# Varying an antibody Fv against a STAS/SEC14 domain protein

The target was a STAS/SEC14 domain-containing protein from Bacteroidota.

Target sequence: MSTVVSQAEKVTIKEQTDVQAAMITFHGSLKSEEYRAAMLSNYDLCQQPHIKNWLQNNTDAGVLSLDDQKWVSENLIPKAAQEVEKIAVVVSKDVFRKFAAKNILDKQKGKLNFQYFNNLEDAKAWLKA

Starting Fv, heavy chain (HC) and light chain (LC): VH: QVQLQESGPGLVKPSETLSLTCTVSGFSVSFAAWHWVRQAPGKGLEWLGVIFVTGTTYYNTPFTSRLTISVDTSKNQFSLKLSSVTAADTAVYYCARWRRRAIDHWGQGTLVTVSS VL: EIVLTQSPDFQSVTPKEKVTITCRASQSVRNALHWYQQKPDQSPKLLIKHASQLMSGIPSRFSGSGSGTDFTLTINSLEAEDAATYYCQQWYSYPFTFGQGTKLEIK

The site spanned two helical stretches of the target, around L40 to Q47 and K79 to E83, and the loop carrying Q48, P49 and I51. Below, antibody residues are marked HC or LC and numbered sequentially along each chain; unmarked residues belong to the target. All structures and binding effects came from computation, and none was measured.

## 1. HC T54S/LC A32H

The HC T54S/LC A32H mutant was predicted to bind more tightly than the starting Fv. In CDR-H2, HC S54 kept the threonine's hydrogen bonds to D44 but lost its packing against L40, S41 and D44. In CDR-L1, LC H32 grazed P49, where alanine had made no steady contact. HC R101 also gained contact with Q47 and a hydrogen bond to the Q48 backbone. This mutant alone could not separate the two substitutions, and both were carried forward as the current lead.

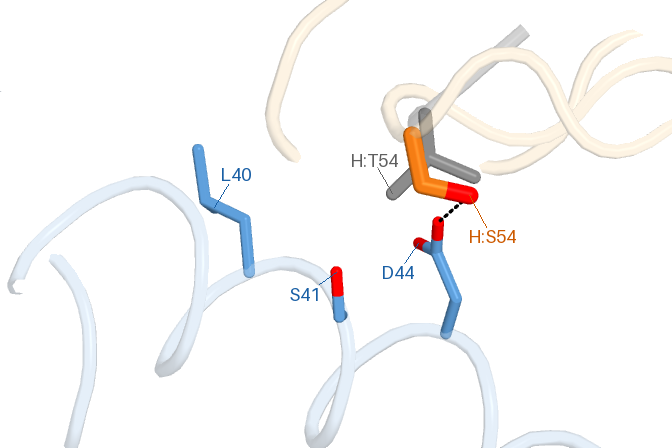
HC T54S beside L40, S41 and D44, with the old side chain gray, the new one orange and target residues blue. Throughout, dashed lines are the polar contacts of just the one model drawn; the description keeps to bonds found in a majority of the models.

## 2. HC S30W

The HC S30W variant, set against the current lead, was modelled as a roughly equivalent binder. Serine had only brushed L40 and Y43, whereas tryptophan rested against L40. The added hydrophobic contact brought no evident advantage, so serine stayed.

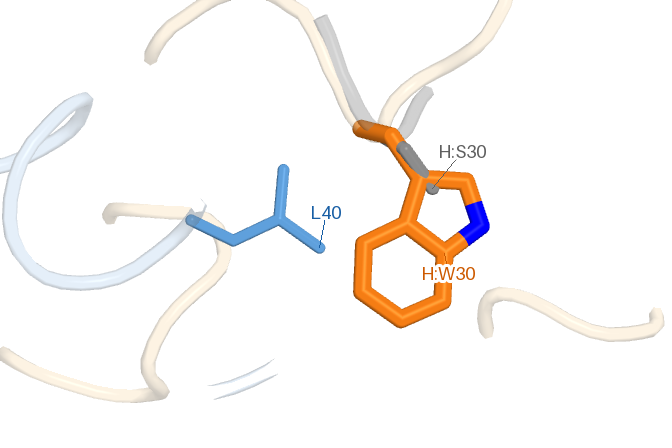
HC S30W beside L40.

## 3. HC R99G

With HC R99G in place, the Fv was expected to bind less well. The CDR-H3 arginine had hydrogen-bonded to Q82, while glycine merely skimmed E83, and HC R101 lost its packing against Q47. Losing the long polar side chain probably cost both a direct bond and some support for the loop. Arginine was retained.

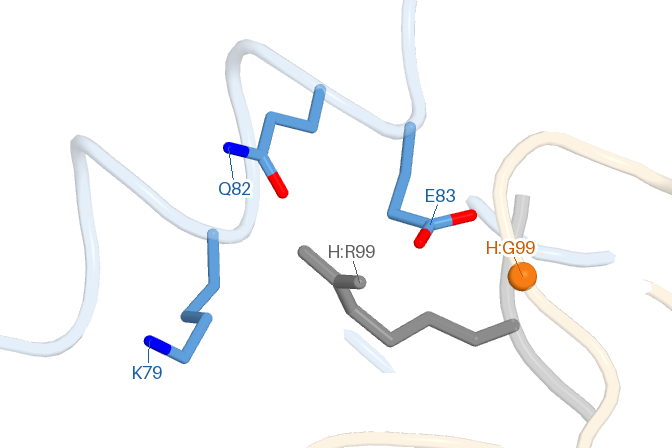
HC R99G with K79, Q82 and E83.

## 4. HC F31I

The HC F31I change seemed to hurt predicted binding. In CDR-H1, phenylalanine had lain against N75, L76 and K79 and made a backbone hydrogen bond to Y43. Isoleucine kept only the K79 contact, and HC R101 lost its bond to the Q48 backbone. The smaller, branched side chain apparently gave up interactions without supplying new ones, and it was dropped.

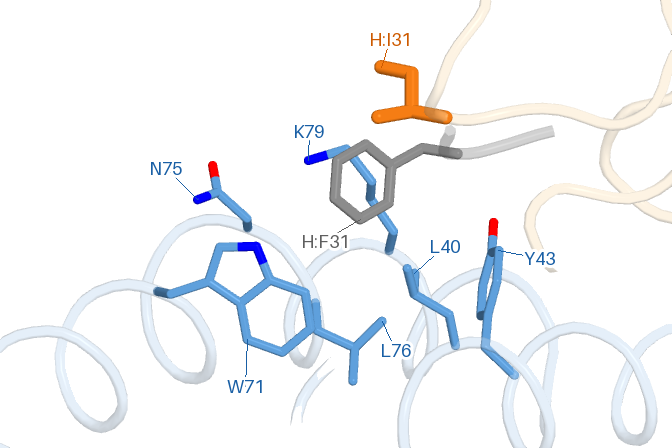
HC F31I among L40, Y43, W71, N75, L76 and K79.

## 5. HC R100N

The HC R100N mutant was predicted to bind far less tightly than the current lead. This CDR-H3 arginine had leaned on Q82 and made a backbone hydrogen bond to E83. With asparagine, the complex could not be modelled reliably, leaving no new contacts to interpret. Arginine stayed.

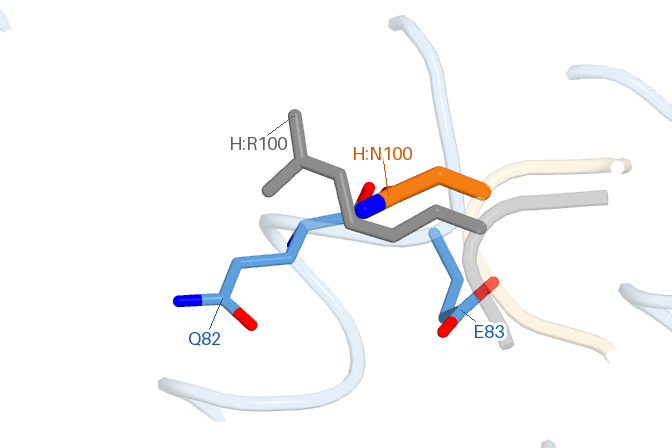
HC R100N beside Q82 and E83.

## 6. HC V53P

Set against the current lead, HC V53P was computed to be about as strong a binder. The CDR-H2 valine had lightly touched L40 and D44, while proline settled against Y43. HC F31 gained contact with W71, but packing was lost between HC R100 and Q82 and between LC F96 and P49. These shifts may have cancelled out, and valine was kept.

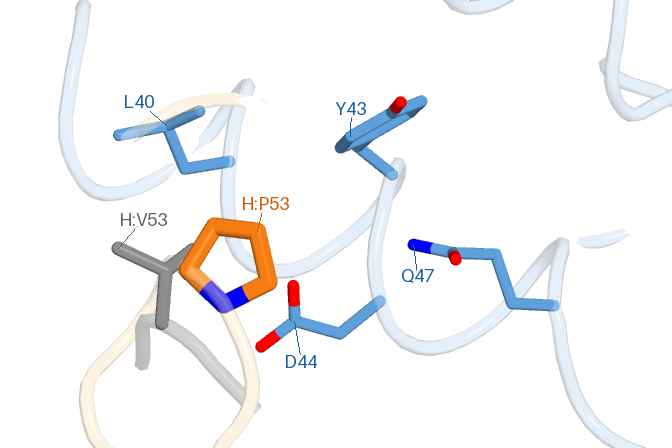
HC V53P with L40, Y43, D44 and Q47.

## 7. LC H32F

With LC H32F in place, the Fv was expected to bind much worse. Histidine had only grazed P49, yet phenylalanine left no dependable bound structure. Histidine's smaller size or polarity may have mattered, but so light a contact did not explain so large a loss. The current lead stood.

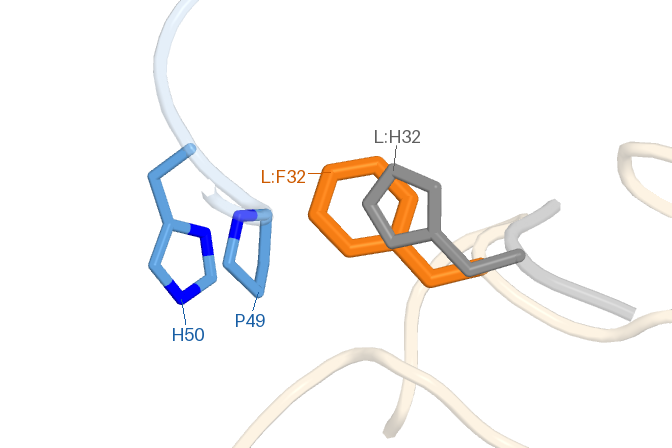
LC H32F near P49 and H50.

## 8. LC H32W/LC Y94Q

The LC H32W/LC Y94Q change seemed to hurt predicted binding badly. It replaced both the histidine beside P49 and a CDR-L3 tyrosine that had hydrogen-bonded to Q48 and packed against Q48 and P49. The mutant could not be placed on the target with confidence. Neither substitution could be blamed alone, and neither was kept.

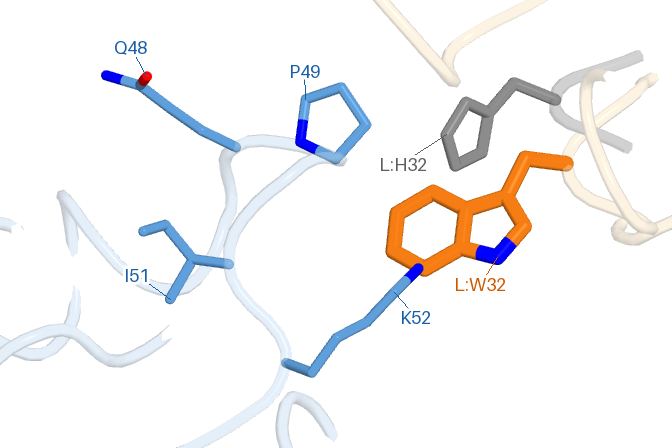
LC H32W with Q48, P49, I51 and K52.

## 9. HC R99S

The HC R99S mutant was predicted to bind less tightly than the current lead. Like glycine, serine lost the Q82 hydrogen bond and scarcely reached E83. HC R101 lost its Q47 packing and its bond to the Q48 backbone. A short polar group apparently could not replace arginine's reach or charge, so arginine remained.

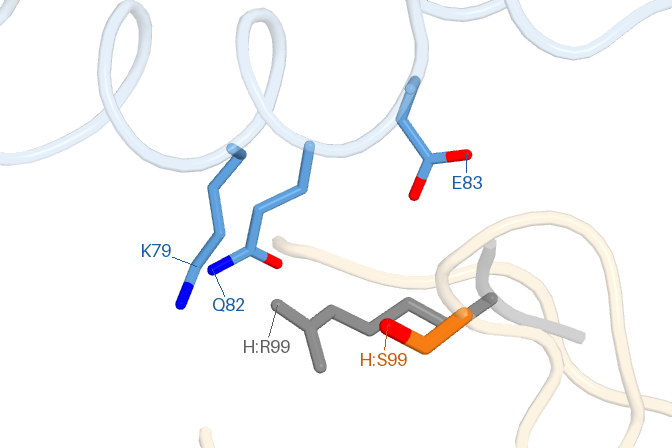
HC R99S with K79, Q82 and E83.

## 10. HC S54T

The HC S54T variant was modelled as a stronger binder than the current lead. Restoring the starting threonine preserved the hydrogen bonds to D44 and recovered packing against L40, S41 and D44, probably through its extra methyl group.

This mutant became the current lead. It differed from the start only by LC A32H, which pointed to the histidine as the source of the gain in mutant 1. A favorable pair can thus conceal an unfavorable substitution.

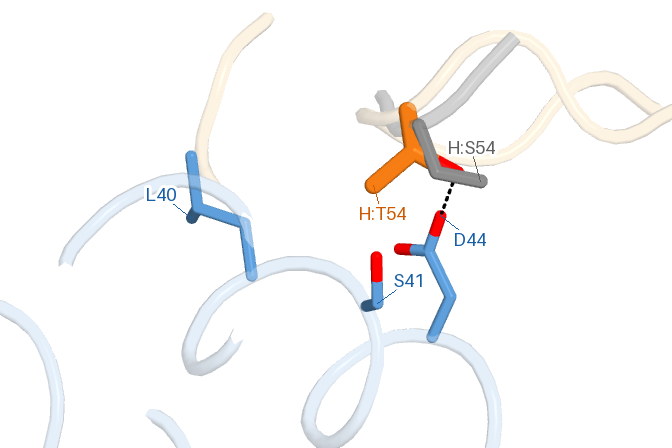
HC S54T beside L40, S41 and D44.

## 11. HC R100Y

With HC R100Y in place, the Fv was expected to bind far worse. Tyrosine kept the Q82 packing and the backbone bond to E83, and even added a hydrogen bond to Q82. Elsewhere, HC F31 gained contact with L40 and HC R101 lost its packing against Q47. These contacts did not account for the large drop. Since asparagine also fared badly, positive charge near E83 may have mattered. Arginine was retained.

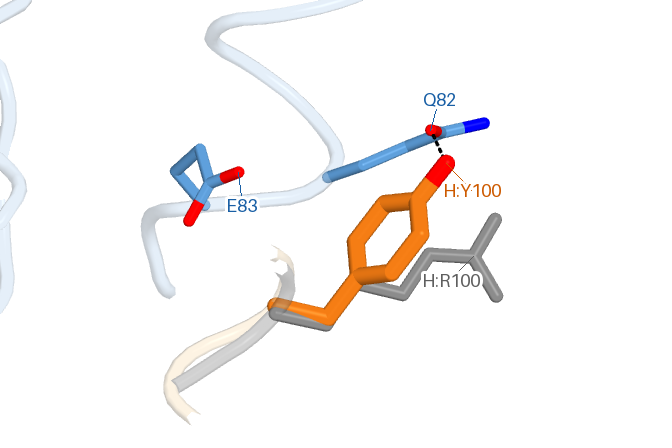
HC R100Y beside Q82 and E83.

## 12. HC F31D

The HC F31D change seemed to help predicted binding. Aspartate gave up phenylalanine's L76 contact and backbone bond to Y43, but stayed against K79 and formed a salt bridge with it. HC T54 lost its packing against S41. Isoleucine had also kept K79 contact without offering a charge, so the ion pair probably made the difference. This mutant became the current lead.

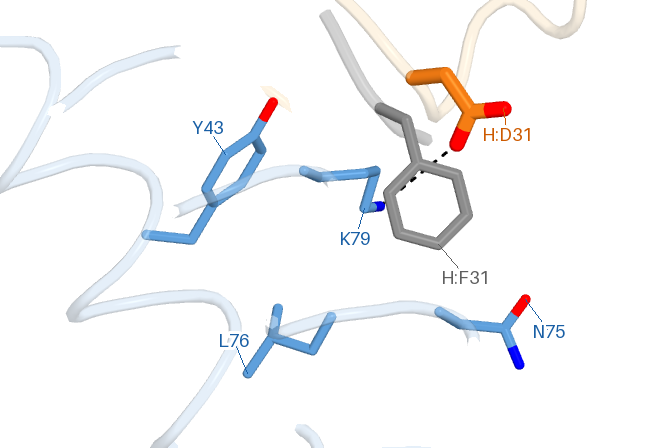
HC F31D with Y43, N75, L76 and K79.

## 13. LC H32W

The LC H32W mutant was predicted to bind less tightly than the current lead. Tryptophan pressed against P49 and H50, where histidine had only brushed P49, but LC R30 now sat close to K52. Repulsion between those positive charges may have outweighed the added packing. Together with the phenylalanine result, this suggested that larger, more hydrophobic rings suited the position poorly. Histidine stayed.

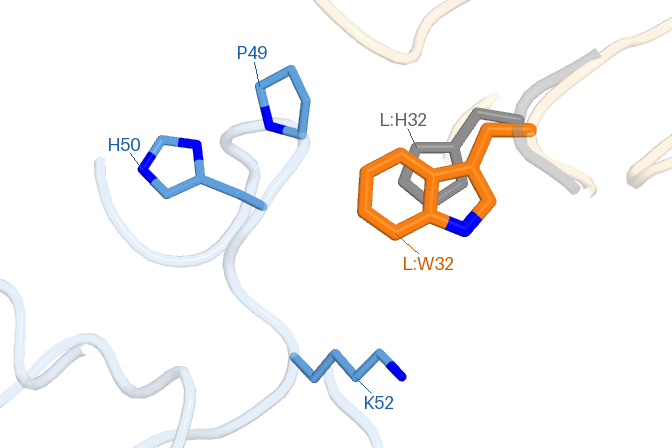
LC H32W near P49, H50 and K52.

## 14. HC I103L

Set against the current lead, HC I103L was computed to be a roughly equivalent binder. Neither side chain made steady contact with the target from this CDR-H3 position, consistent with a conservative exchange having little effect. Isoleucine was kept.

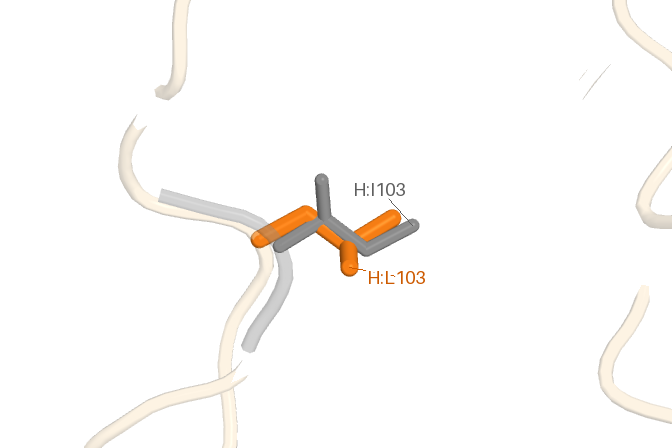
HC I103L, with no target residue close enough to be drawn.

## 15. HC Y58L/HC R101H

With HC Y58L/HC R101H in place, the Fv was expected to bind much worse. HC Y58 had rested on Q48. HC R101 had hydrogen-bonded to the backbones of C46, Q48, I51 and E83, packed against Q47 and formed a salt bridge with E83. The mutant gave no trustworthy bound structure. Histidine, shorter and mostly neutral, seemed unlikely to sustain that network, but its effect could not be separated from the leucine's. Both were discarded.

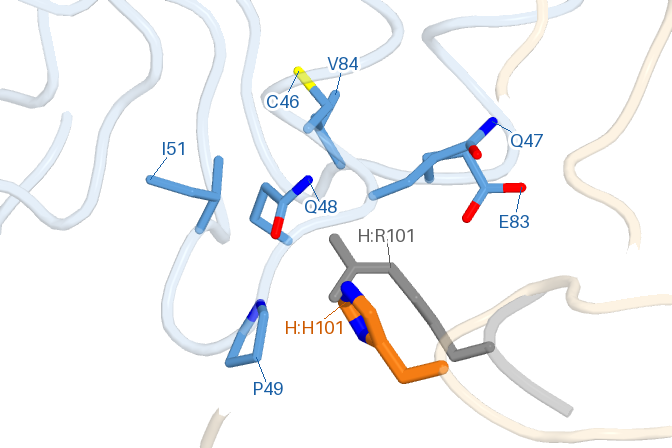
HC R101H among C46, Q47, Q48, P49, I51, E83 and V84.

## The resulting design

Mutant 12 was the best design overall, carrying HC F31D/LC A32H relative to the start. It was predicted to bind far better than the starting Fv, and its interface was modelled with confidence.

Final sequences: VH: QVQLQESGPGLVKPSETLSLTCTVSGFSVSDAAWHWVRQAPGKGLEWLGVIFVTGTTYYNTPFTSRLTISVDTSKNQFSLKLSSVTAADTAVYYCARWRRRAIDHWGQGTLVTVSS VL: EIVLTQSPDFQSVTPKEKVTITCRASQSVRNHLHWYQQKPDQSPKLLIKHASQLMSGIPSRFSGSGSGTDFTLTINSLEAEDAATYYCQQWYSYPFTFGQGTKLEIK

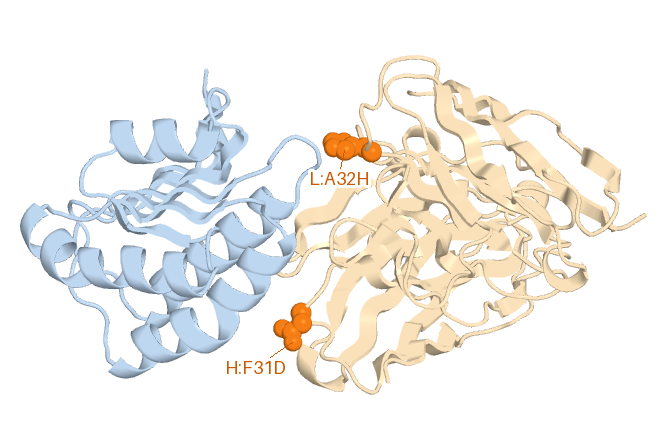
The whole final complex, with the target pale blue, the Fv pale orange and the side chains that differ from the start as orange spheres.

## What this target wants from a binder

The predictions favored complementary charges along the K79 to E83 helix: aspartate at HC 31 facing K79, and arginines in CDR-H3 near Q82 and E83. HC R101 linked that region to the backbone of the Q48 loop. Both replacements of HC R100 were very costly, and small residues in place of HC R99 were also unfavorable, although that arginine was not among the final interface contacts.

On the other helix, the models favored threonine at HC 54, combining hydrogen bonds to D44 with packing on L40, alongside the hydrophobic HC F52 and HC V53. Aromatic side chains covered Q48 and P49: HC Y58, LC W91, LC Y94 and LC F96, none of them tested alone. Nearby, histidine was preferred at LC 32.

The predictions argued against removing the CDR-H3 arginines, placing isoleucine at HC 31, or putting phenylalanine or tryptophan at LC 32. Extra contact alone was a poor guide, as HC S30W, HC R100Y and LC H32W each added some without improving predicted binding.